# Reshaping a minibinder against a DUF6156 family protein

The target, a DUF6156 family protein from Gammaproteobacteria: MNQEPSLIRRHFVSYSGIKLPLKLVNELTEDGLHNRNTFYRGYFDDQDRLLICQKIVYGEVESEHRYRYDDSGALRHVLIIEDDEERELEF

The starting design, a helical binder of 86 residues: SEEALAEIAREEEEDAAANEKAGKKLNRRAVARVSRRIMRKMRKAGVSPEVVRLWRSLLKNVDSPVAMKKIVRKFREFLAAVRAAQ

This is the structural model for those sequences.
């Protein structure tokens, strides 16, 4: 994965709903991460759009979503990476 | 696609619930999932069966979340070294 210098990394307990992009909820500070074995790591652009979402289990990325949006901000593509398999969703 | 998204959401909710209170306890289902991914990554990278067995034994004997996180960190260093040599 090629991470852009302007991406903002944030951590969350979980997500809500069944839609993509995942709505990450219950943001964690670094202290909150210390006591958790499973959490979500999100990389956001400067427009607060989620670009990369990773589920972390014991320090291992268990799954990853990569989101692309069109000029209007609508989600157009999701790449799902899990167990070395990739799946794509188009919108 | 909606069914695939629902399945993903359901699986994530189950894992989150199981792990939320267990920051100090080892979640054996999660260890098994991580271990399986680690084994797969080694085999895909061409790591010898002998070395794979050593890592499997280490993961089999893990007994705490701290130890598990340490093992995963060491594995990532190992795998990076293997890939750099290719």
């Amino acid at each position: 994965m090629n991470q852009e210098p302007s991406l903002i990394r944030r951590h969350f307990v979980s997500y809500s709903g069944i839609k993509l992009p995942l709505k990450l909820v219950n943001e964690l500070t670094e202290d909150g991460l210390h006591n958790r074995n499973t959490f979500y790591r999100g990389y956001f652009d400067d427009q607060d759009r989620l670009l990369i979402c990773q589920k972390i289990v014991y320090g291992e990325v268990e799954s990853e979503h990569r989101y692309r949006y069109d000029d209007s901000g609508a989600l157009r593509h999701v790449l799902i990476i899990e167990d070395d398999e990739e799946r794509e969703l188009e919108f | 696609s909606e069914e695939a998204l629902a399945e993903i959401a359901r699986e994530e909710e189950e894992d989150a619930a199981a792990n939320e209170k267990a920051g100090k306890k080892l979640n054996r289902r999660a260890v098994a999932r991580v271990s399986r991914r680690i084994m797969r990554k080694m085999r895909k990278a061409g790591v010898s069966p002998e070395v794979v067995r050593l890592w499997r034994s280490l993961l089999k004997n893990v007994d705490s979340p701290v130890a598990m996180k340490k093992i995963v960190r060491k594995f990532r260093e190992f795998l990076a070294a293997v890939r750099a040599a290719q």

The site lay on the target's strands and adjoining loops. The binder's first helix ran past target Tyr15, Tyr40 and Lys55, its second faced the acidic Glu60, Glu62 and Asp83, and its fourth approached Asn37 and Tyr58.

Nothing here was measured: the structures were computed, and every effect on binding reflects a prediction model's judgement of the interface. Each variant was compared with the template, the best design up to that point.

## A9M+E12F

A9M+E12F was predicted to diminish binding sharply, and the binder could no longer be placed reliably. In its first helix, Ala9 had rested against target Tyr15, while Glu12 had hydrogen-bonded to target Tyr40 and formed a salt bridge with Lys55. Phenylalanine can make neither bond, a plausible cause, though methionine's bulk may have contributed.

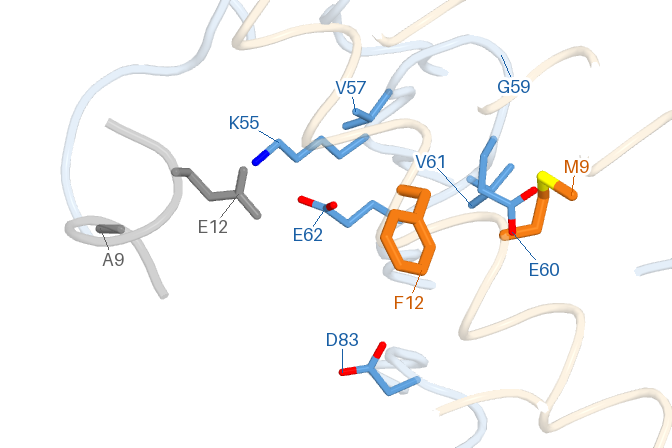
A9M+E12F laid onto the earlier pose near target Lys55, Glu60 and Glu62, with old side chains gray, new ones orange and target residues blue. These views use one predicted model apiece and draw its polar contacts as dashes; the text counts only contacts that most of the models share.

## E20W+R37Y

The model predicted much weaker binding for E20W+R37Y and found no dependable arrangement. Binder Glu20 had only grazed target Arg36, but Arg37, in the second helix, had paired with target Glu62. Removing a positive charge from that acidic patch seemed the likelier problem.

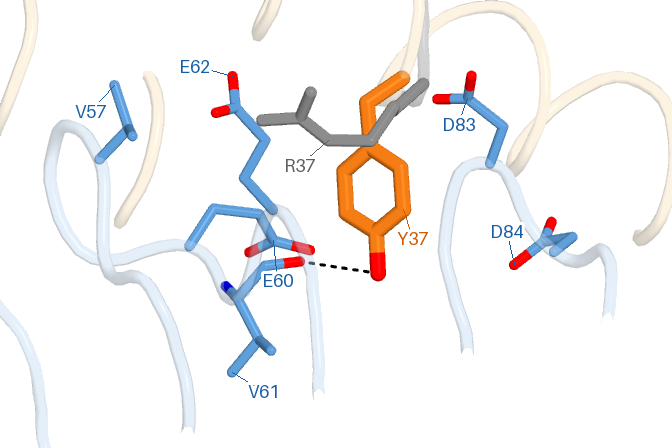
R37Y beside target Glu60, Glu62 and Asp83.

## E12Y+R37H

E12Y+R37H was also predicted to diminish binding greatly, leaving the complex uncertain. Tyrosine and the mostly neutral histidine were poor stand-ins for the charges that had engaged target Lys55 and Glu62.

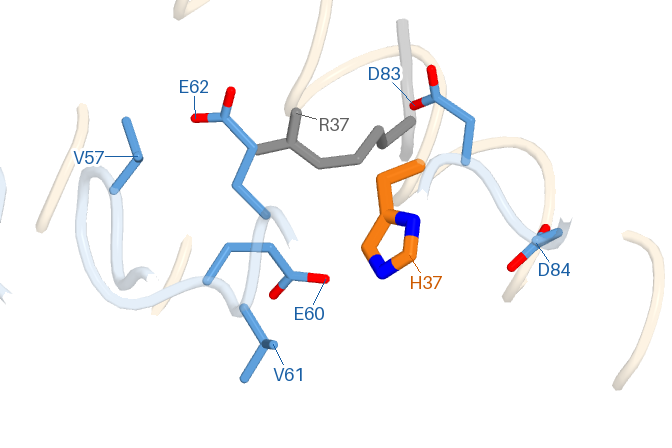
R37H near target Glu60 and Glu62.

## E12V+R40W

With E12V+R40W, predicted binding fell steeply and no convincing complex emerged. Binder Arg40 had formed a salt bridge with target Asp83, so hydrophobic side chains displaced charge pairs on both the first and second helices. The starting design remained the template.

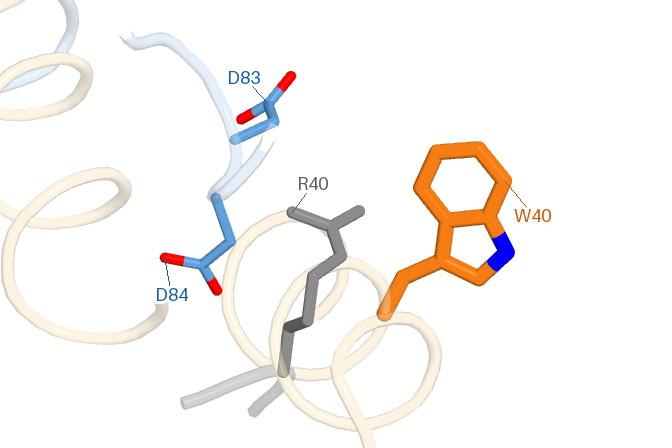
R40W laid onto the earlier pose beside target Asp83 and Asp84.

## K69E+R76K

K69E+R76K left predicted binding essentially unchanged and was not kept. In the binder's fourth helix, Glu69 lost the lysine's hydrogen bonds to target Arg36 and Asn37 but still touched Tyr58. Lys76 gained a bond to the target's Gly59 backbone. Either the effects cancelled or these bonds mattered little.

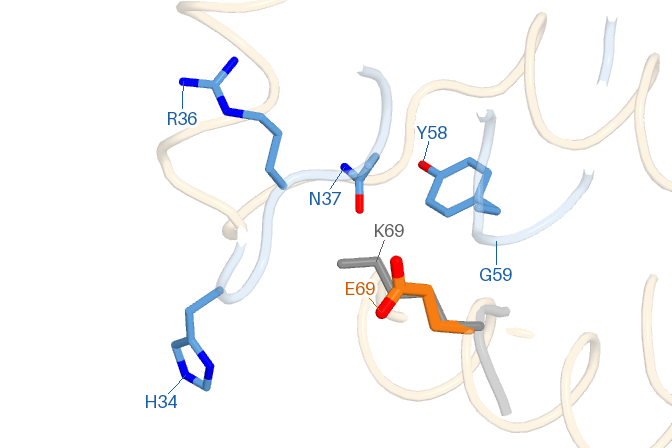
K69E among target Arg36, Asn37 and Tyr58.

## A16I+R76Q

A16I+R76Q was predicted to boost binding and became the template. Binder Ala16 had made no lasting contact, whereas the larger isoleucine reached target Ser14. Gln76 hydrogen-bonded to the backbone of target Gly59, which arginine had only brushed. Lysine had made that bond too without a net gain, so the bond alone might not explain the improvement.

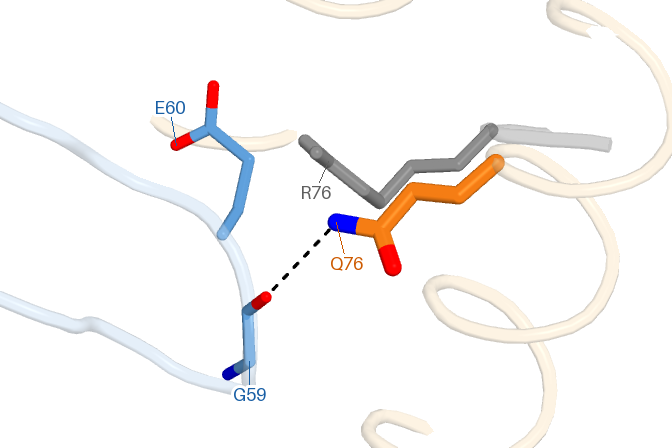
R76Q next to target Gly59 and Glu60.

## I8V+I16E

Predicted binding hardly moved with I8V+I16E, so the template stood. Binder Val8 lost its predecessor's backbone hydrogen bond to target Tyr15, and Glu16 leaned on target Val13 instead of Ser14. Position 16 apparently did not require a hydrophobic residue.

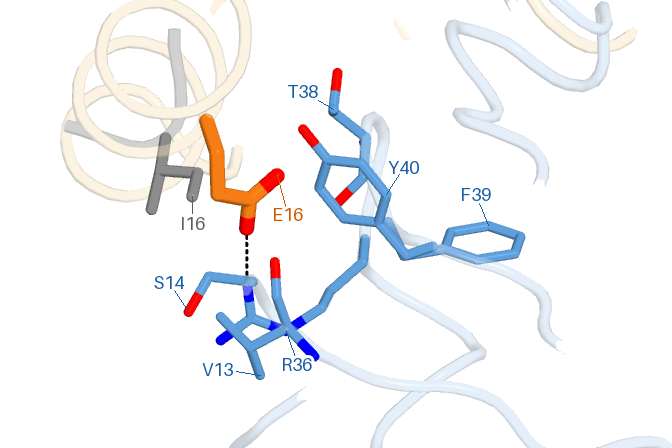
I16E near target Val13 and Ser14.

## E12D+R37E+P65Q

E12D+R37E+P65Q was predicted to diminish binding. Binder Asp12 kept the salt bridge to target Lys55 and hydrogen-bonded to Tyr15 and Tyr40, while Gln65 touched target Tyr58 where proline had touched Asn37. Binder Glu37 gave up salt bridges to target Glu60 and Glu62 and sat near the like-charged Asp83, making the charge reversal the main suspect.

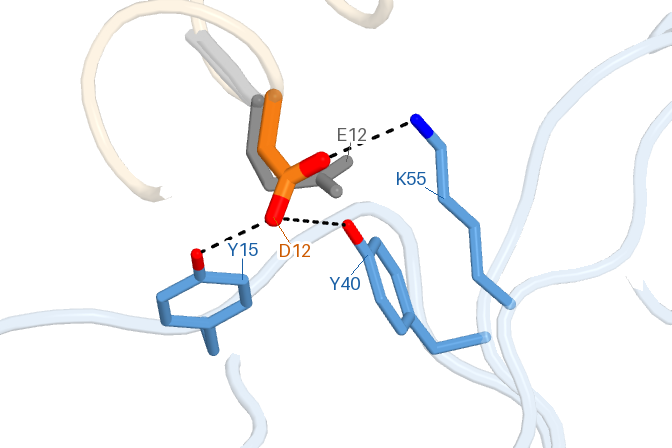
E12D with target Tyr15, Tyr40 and Lys55.

## A9F+L26M

For A9F+L26M, the prediction was weaker binding. The binder shifted, and Phe9 made no persistent contact, losing alanine's backbone bond to target Tyr15. In the binder's loop after the first helix, Met26 only skimmed target Tyr58, the ring against which leucine had nestled.

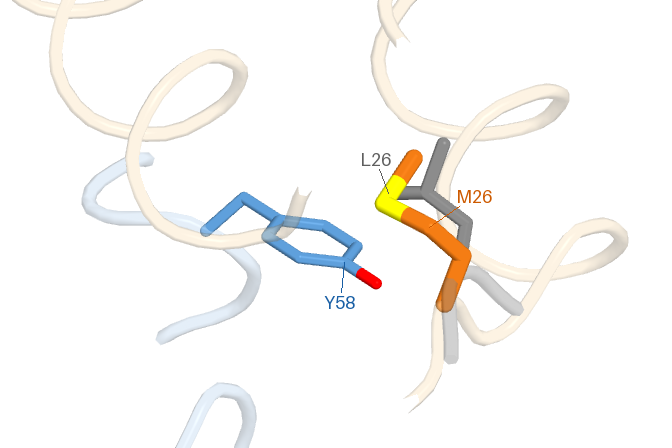
L26M beside target Tyr58.

## A9V+L26Q

Expected binding also dropped with A9V+L26Q. Binder Val9 touched target Tyr15 and Ile18, and Gln26 exchanged leucine's hydrophobic contact with target Tyr58 for a hydrogen bond. Elsewhere, binder Val34 left target Glu60 and binder Lys69 lost its bond to target Asn37. The new contacts apparently did not compensate.

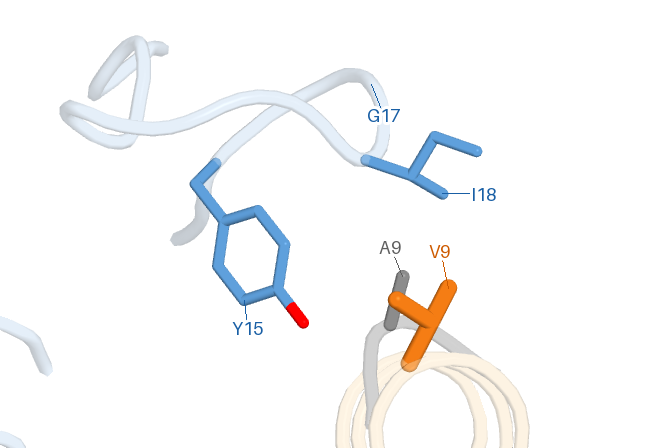
A9V near target Tyr15 and Ile18.

## A9I+K69M

A9I+K69M was predicted to diminish binding severely, with no trustworthy placement. Methionine could not reproduce binder Lys69's bonds to target Arg36 and Asn37, but an earlier variant had tolerated their loss. That cast suspicion on the branched Ile9, which may have fitted poorly beside target Tyr15.

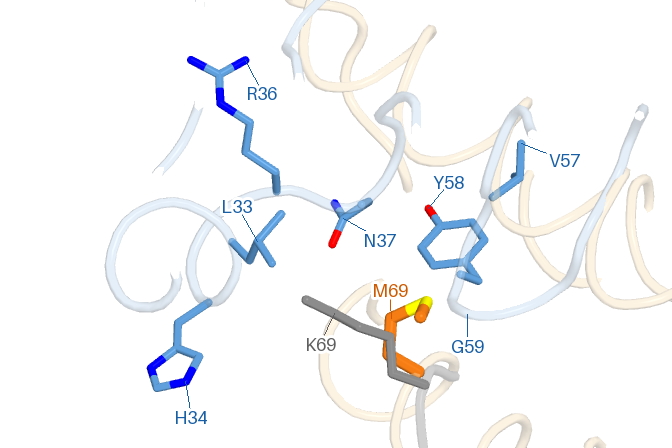
K69M laid onto the earlier pose near target Arg36, Asn37 and Tyr58.

## A4P+L5S+E12D

A boost in binding was predicted for A4P+L5S+E12D, and all three substitutions entered the template. Near the binder's N-terminus, Pro4 gained contact with target Ile18, while Ser5 gave up leucine's contact with target Leu20. The shorter Asp12 retained the salt bridge to target Lys55 and hydrogen-bonded to Tyr15 instead of Tyr40. Proline may have stiffened the binder's tail, but no substitution could be credited separately.

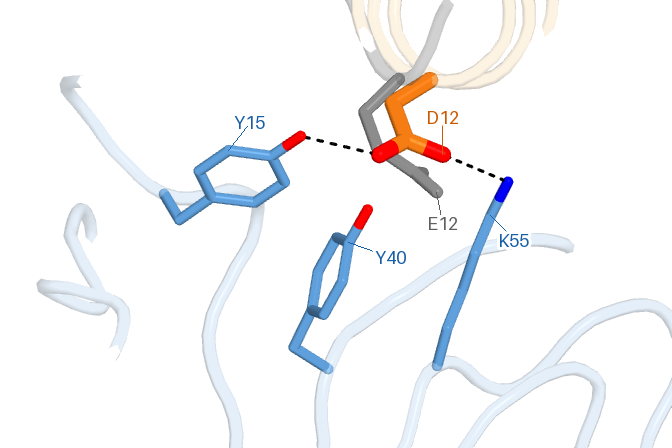
E12D among target Tyr15, Tyr40 and Lys55.

## S1R+D12E

S1R+D12E diminished predicted binding. Binder Arg1 lost serine's contact with target Phe91. Glu12 regained the hydrogen bond to target Tyr40 but lost both the bond to Tyr15 and the Lys55 salt bridge. Aspartate may have suited this template better, although the terminal substitution clouded the comparison.

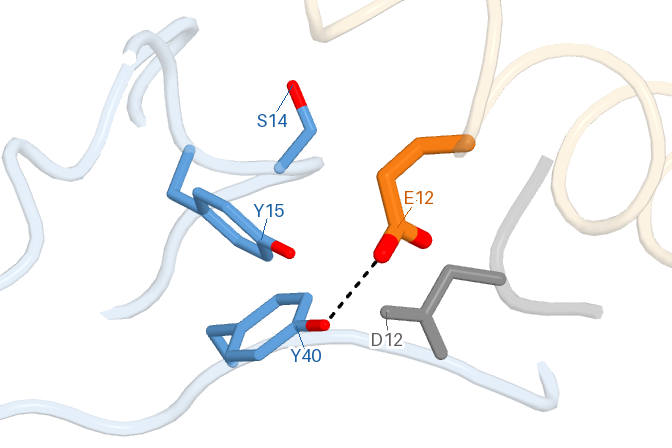
D12E near target Tyr15 and Tyr40, with the old binder laid onto the new pose.

## D12Y+R40L+K41H

Binding was predicted to suffer badly with D12Y+R40L+K41H. The binder moved, Tyr12 found no stable partner, and Leu40 merely grazed target Asp83 and Asp84. Binder His41 offered target Glu60 a hydrogen bond in place of a salt bridge. Each substitution removed a charge pair, and a new one between binder Arg36 and target Asp83 apparently could not make up for them.

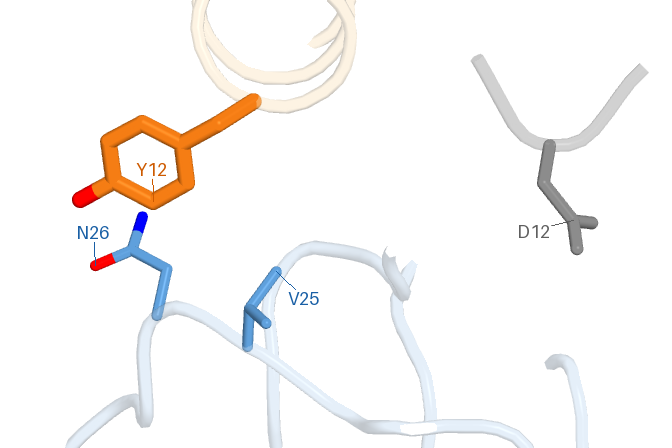
D12Y near target Val25 and Asn26, with the old binder laid onto the new pose.

## I8Q+N19D

I8Q+N19D was predicted to boost binding and was carried forward as the template. Binder Gln8 only lightly touched target Lys55 and Glu82. Asp19, late in the first helix, kept asparagine's hydrogen bond to the target's Asn37 backbone and added bonds to that residue's side chain and the Thr38 backbone. A carboxylate is a strong hydrogen-bond acceptor, and the nearby target Arg36 may have welcomed its charge. Asp19 was thus the likelier contributor, though it was never tried alone.

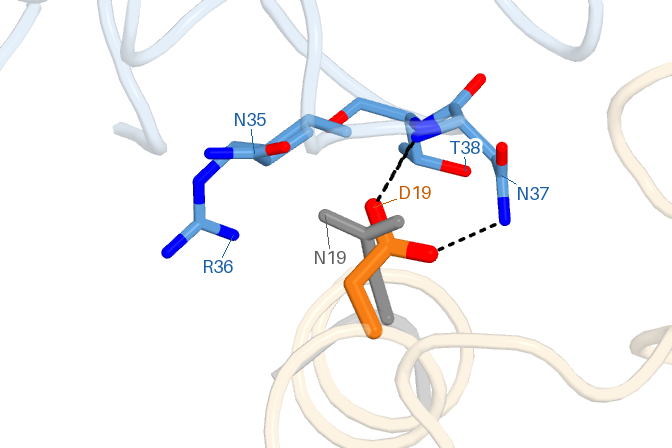
N19D beside target Arg36, Asn37 and Thr38.

## D15Q+L26I+R33Y

The prediction for D15Q+L26I+R33Y was greatly diminished binding, without a reliable complex. Binder Asp15 had paired with target Lys55, and binder Arg33 with target Glu62. Each also lay near a like charge, but any relief from neutralizing them was probably outweighed by the lost salt bridges. Isoleucine may also have disturbed binder Leu26's fit against target Tyr58.

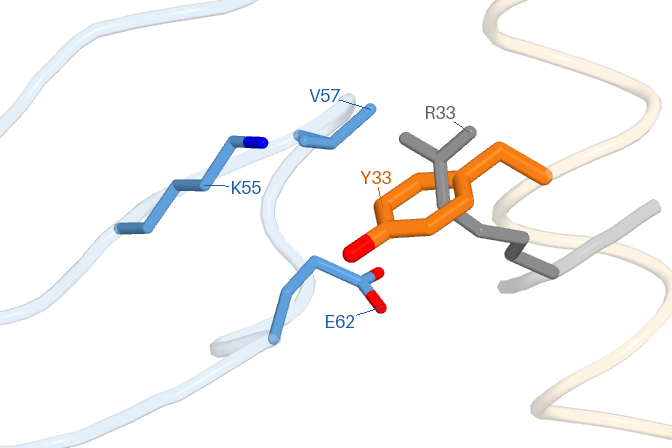
R33Y near target Lys55, Val57 and Glu62.

## E3P+K44R+F78L

E3P+K44R+F78L made no appreciable difference to predicted binding and was set aside. Binder Pro3 lost glutamate's salt bridge to target Arg87 but lay against the hydrophobic Leu20, Ile80 and Leu89, perhaps an even trade. Binder Arg44 reached the target's Asp83 backbone, and position 78 stayed out of contact.

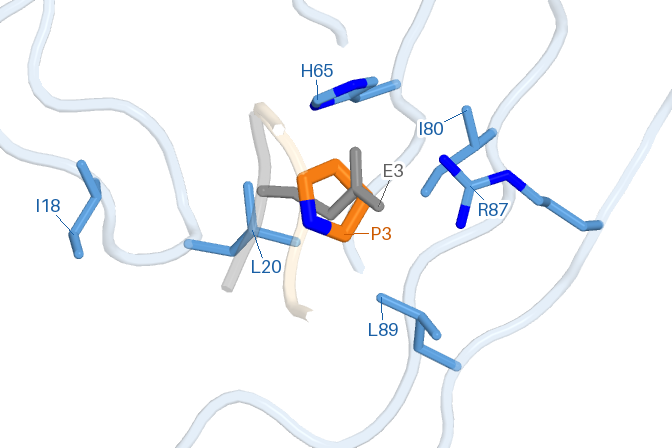
E3P among target Leu20, Ile80, Arg87 and Leu89.

## E2N+E3P+A9E

With E2N+E3P+A9E, predicted binding held level and the template stayed. Binder Asn2 brushed target Leu89 rather than Ile18, and Pro3 traded target Leu20 and Arg87 for His65 while keeping Ile80. Binder Glu9, like alanine in this template, hardly touched target Tyr15. A larger side chain at position 9 was therefore not always costly.

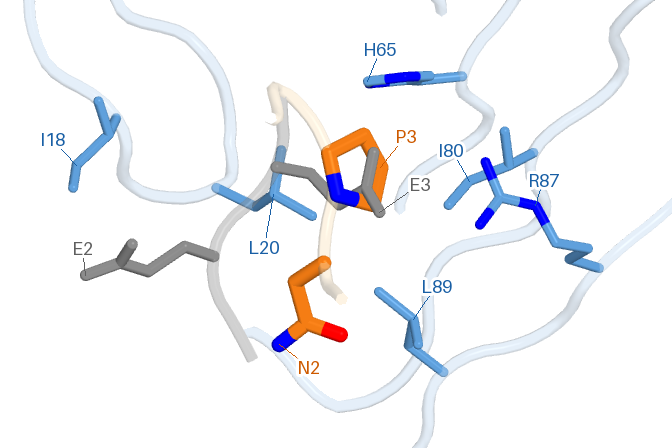
E3P and E2N near target Leu20, His65 and Ile80.

## E2N+K60Q

E2N+K60Q was predicted neither to boost nor to diminish binding noticeably, and was not adopted. Binder Asn2 gained a backbone hydrogen bond with target Leu20 and touched Phe91, while position 60, in the third helix, remained away from the target. The contacts did not explain why these additions brought no benefit.

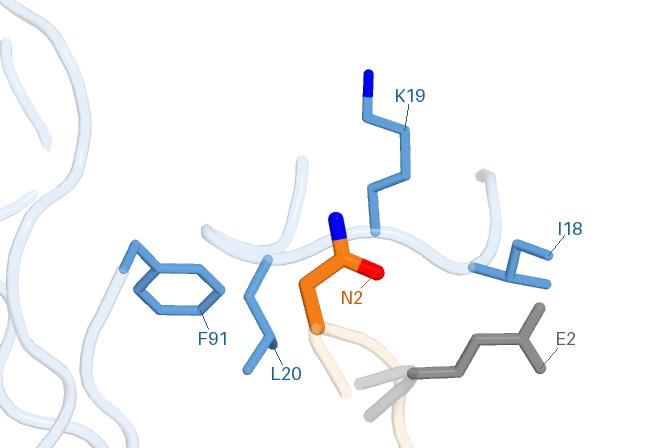
E2N beside target Leu20 and Phe91.

## The resulting design

The best design overall carried A4P+L5S+I8Q+E12D+A16I+N19D+R76Q. It had a confidently modelled interface and was predicted to bind far better than the starting design.

Its sequence: SEEPSAEQAREDEEDIAADEKAGKKLNRRAVARVSRRIMRKMRKAGVSPEVVRLWRSLLKNVDSPVAMKKIVRKFQEFLAAVRAAQ

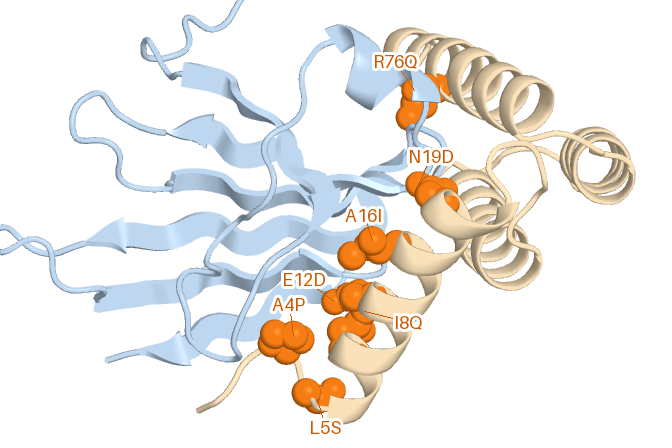
The whole final complex, with the target pale blue, the binder pale orange and side chains that differ from the start as orange spheres.

## What the target wanted from a binder

Because substitutions always came in groups, the lessons rested on recurring patterns. Above all, the predictions favored complementary charges. On the binder's first helix, that meant acids at 12 and 15 facing target Lys55, and an aspartate at 19 accepting hydrogen bonds from target Asn37 and Thr38. On its second helix, it meant basic residues at 33, 37, 40 and 41 facing target Glu60, Glu62 and Asp83.

Between these charged regions, the favored design surrounded target Tyr58 with the binder's nonpolar Leu26, Val31, Met68 and Val72. It also placed Pro4 by target Tyr15, Ile16 by target Ser14 and Gln76 at the target's Gly59 backbone, although position 16 accepted glutamate too, and positions 2 and 3 tolerated change.

The predictions argued against aromatic or hydrophobic replacements for the salt-bridging residues, and against an acid at binder position 37. Every variant that replaced Leu26 or put a larger hydrophobic residue at position 9 also lost ground, so leucine and alanine remained the safer choices there.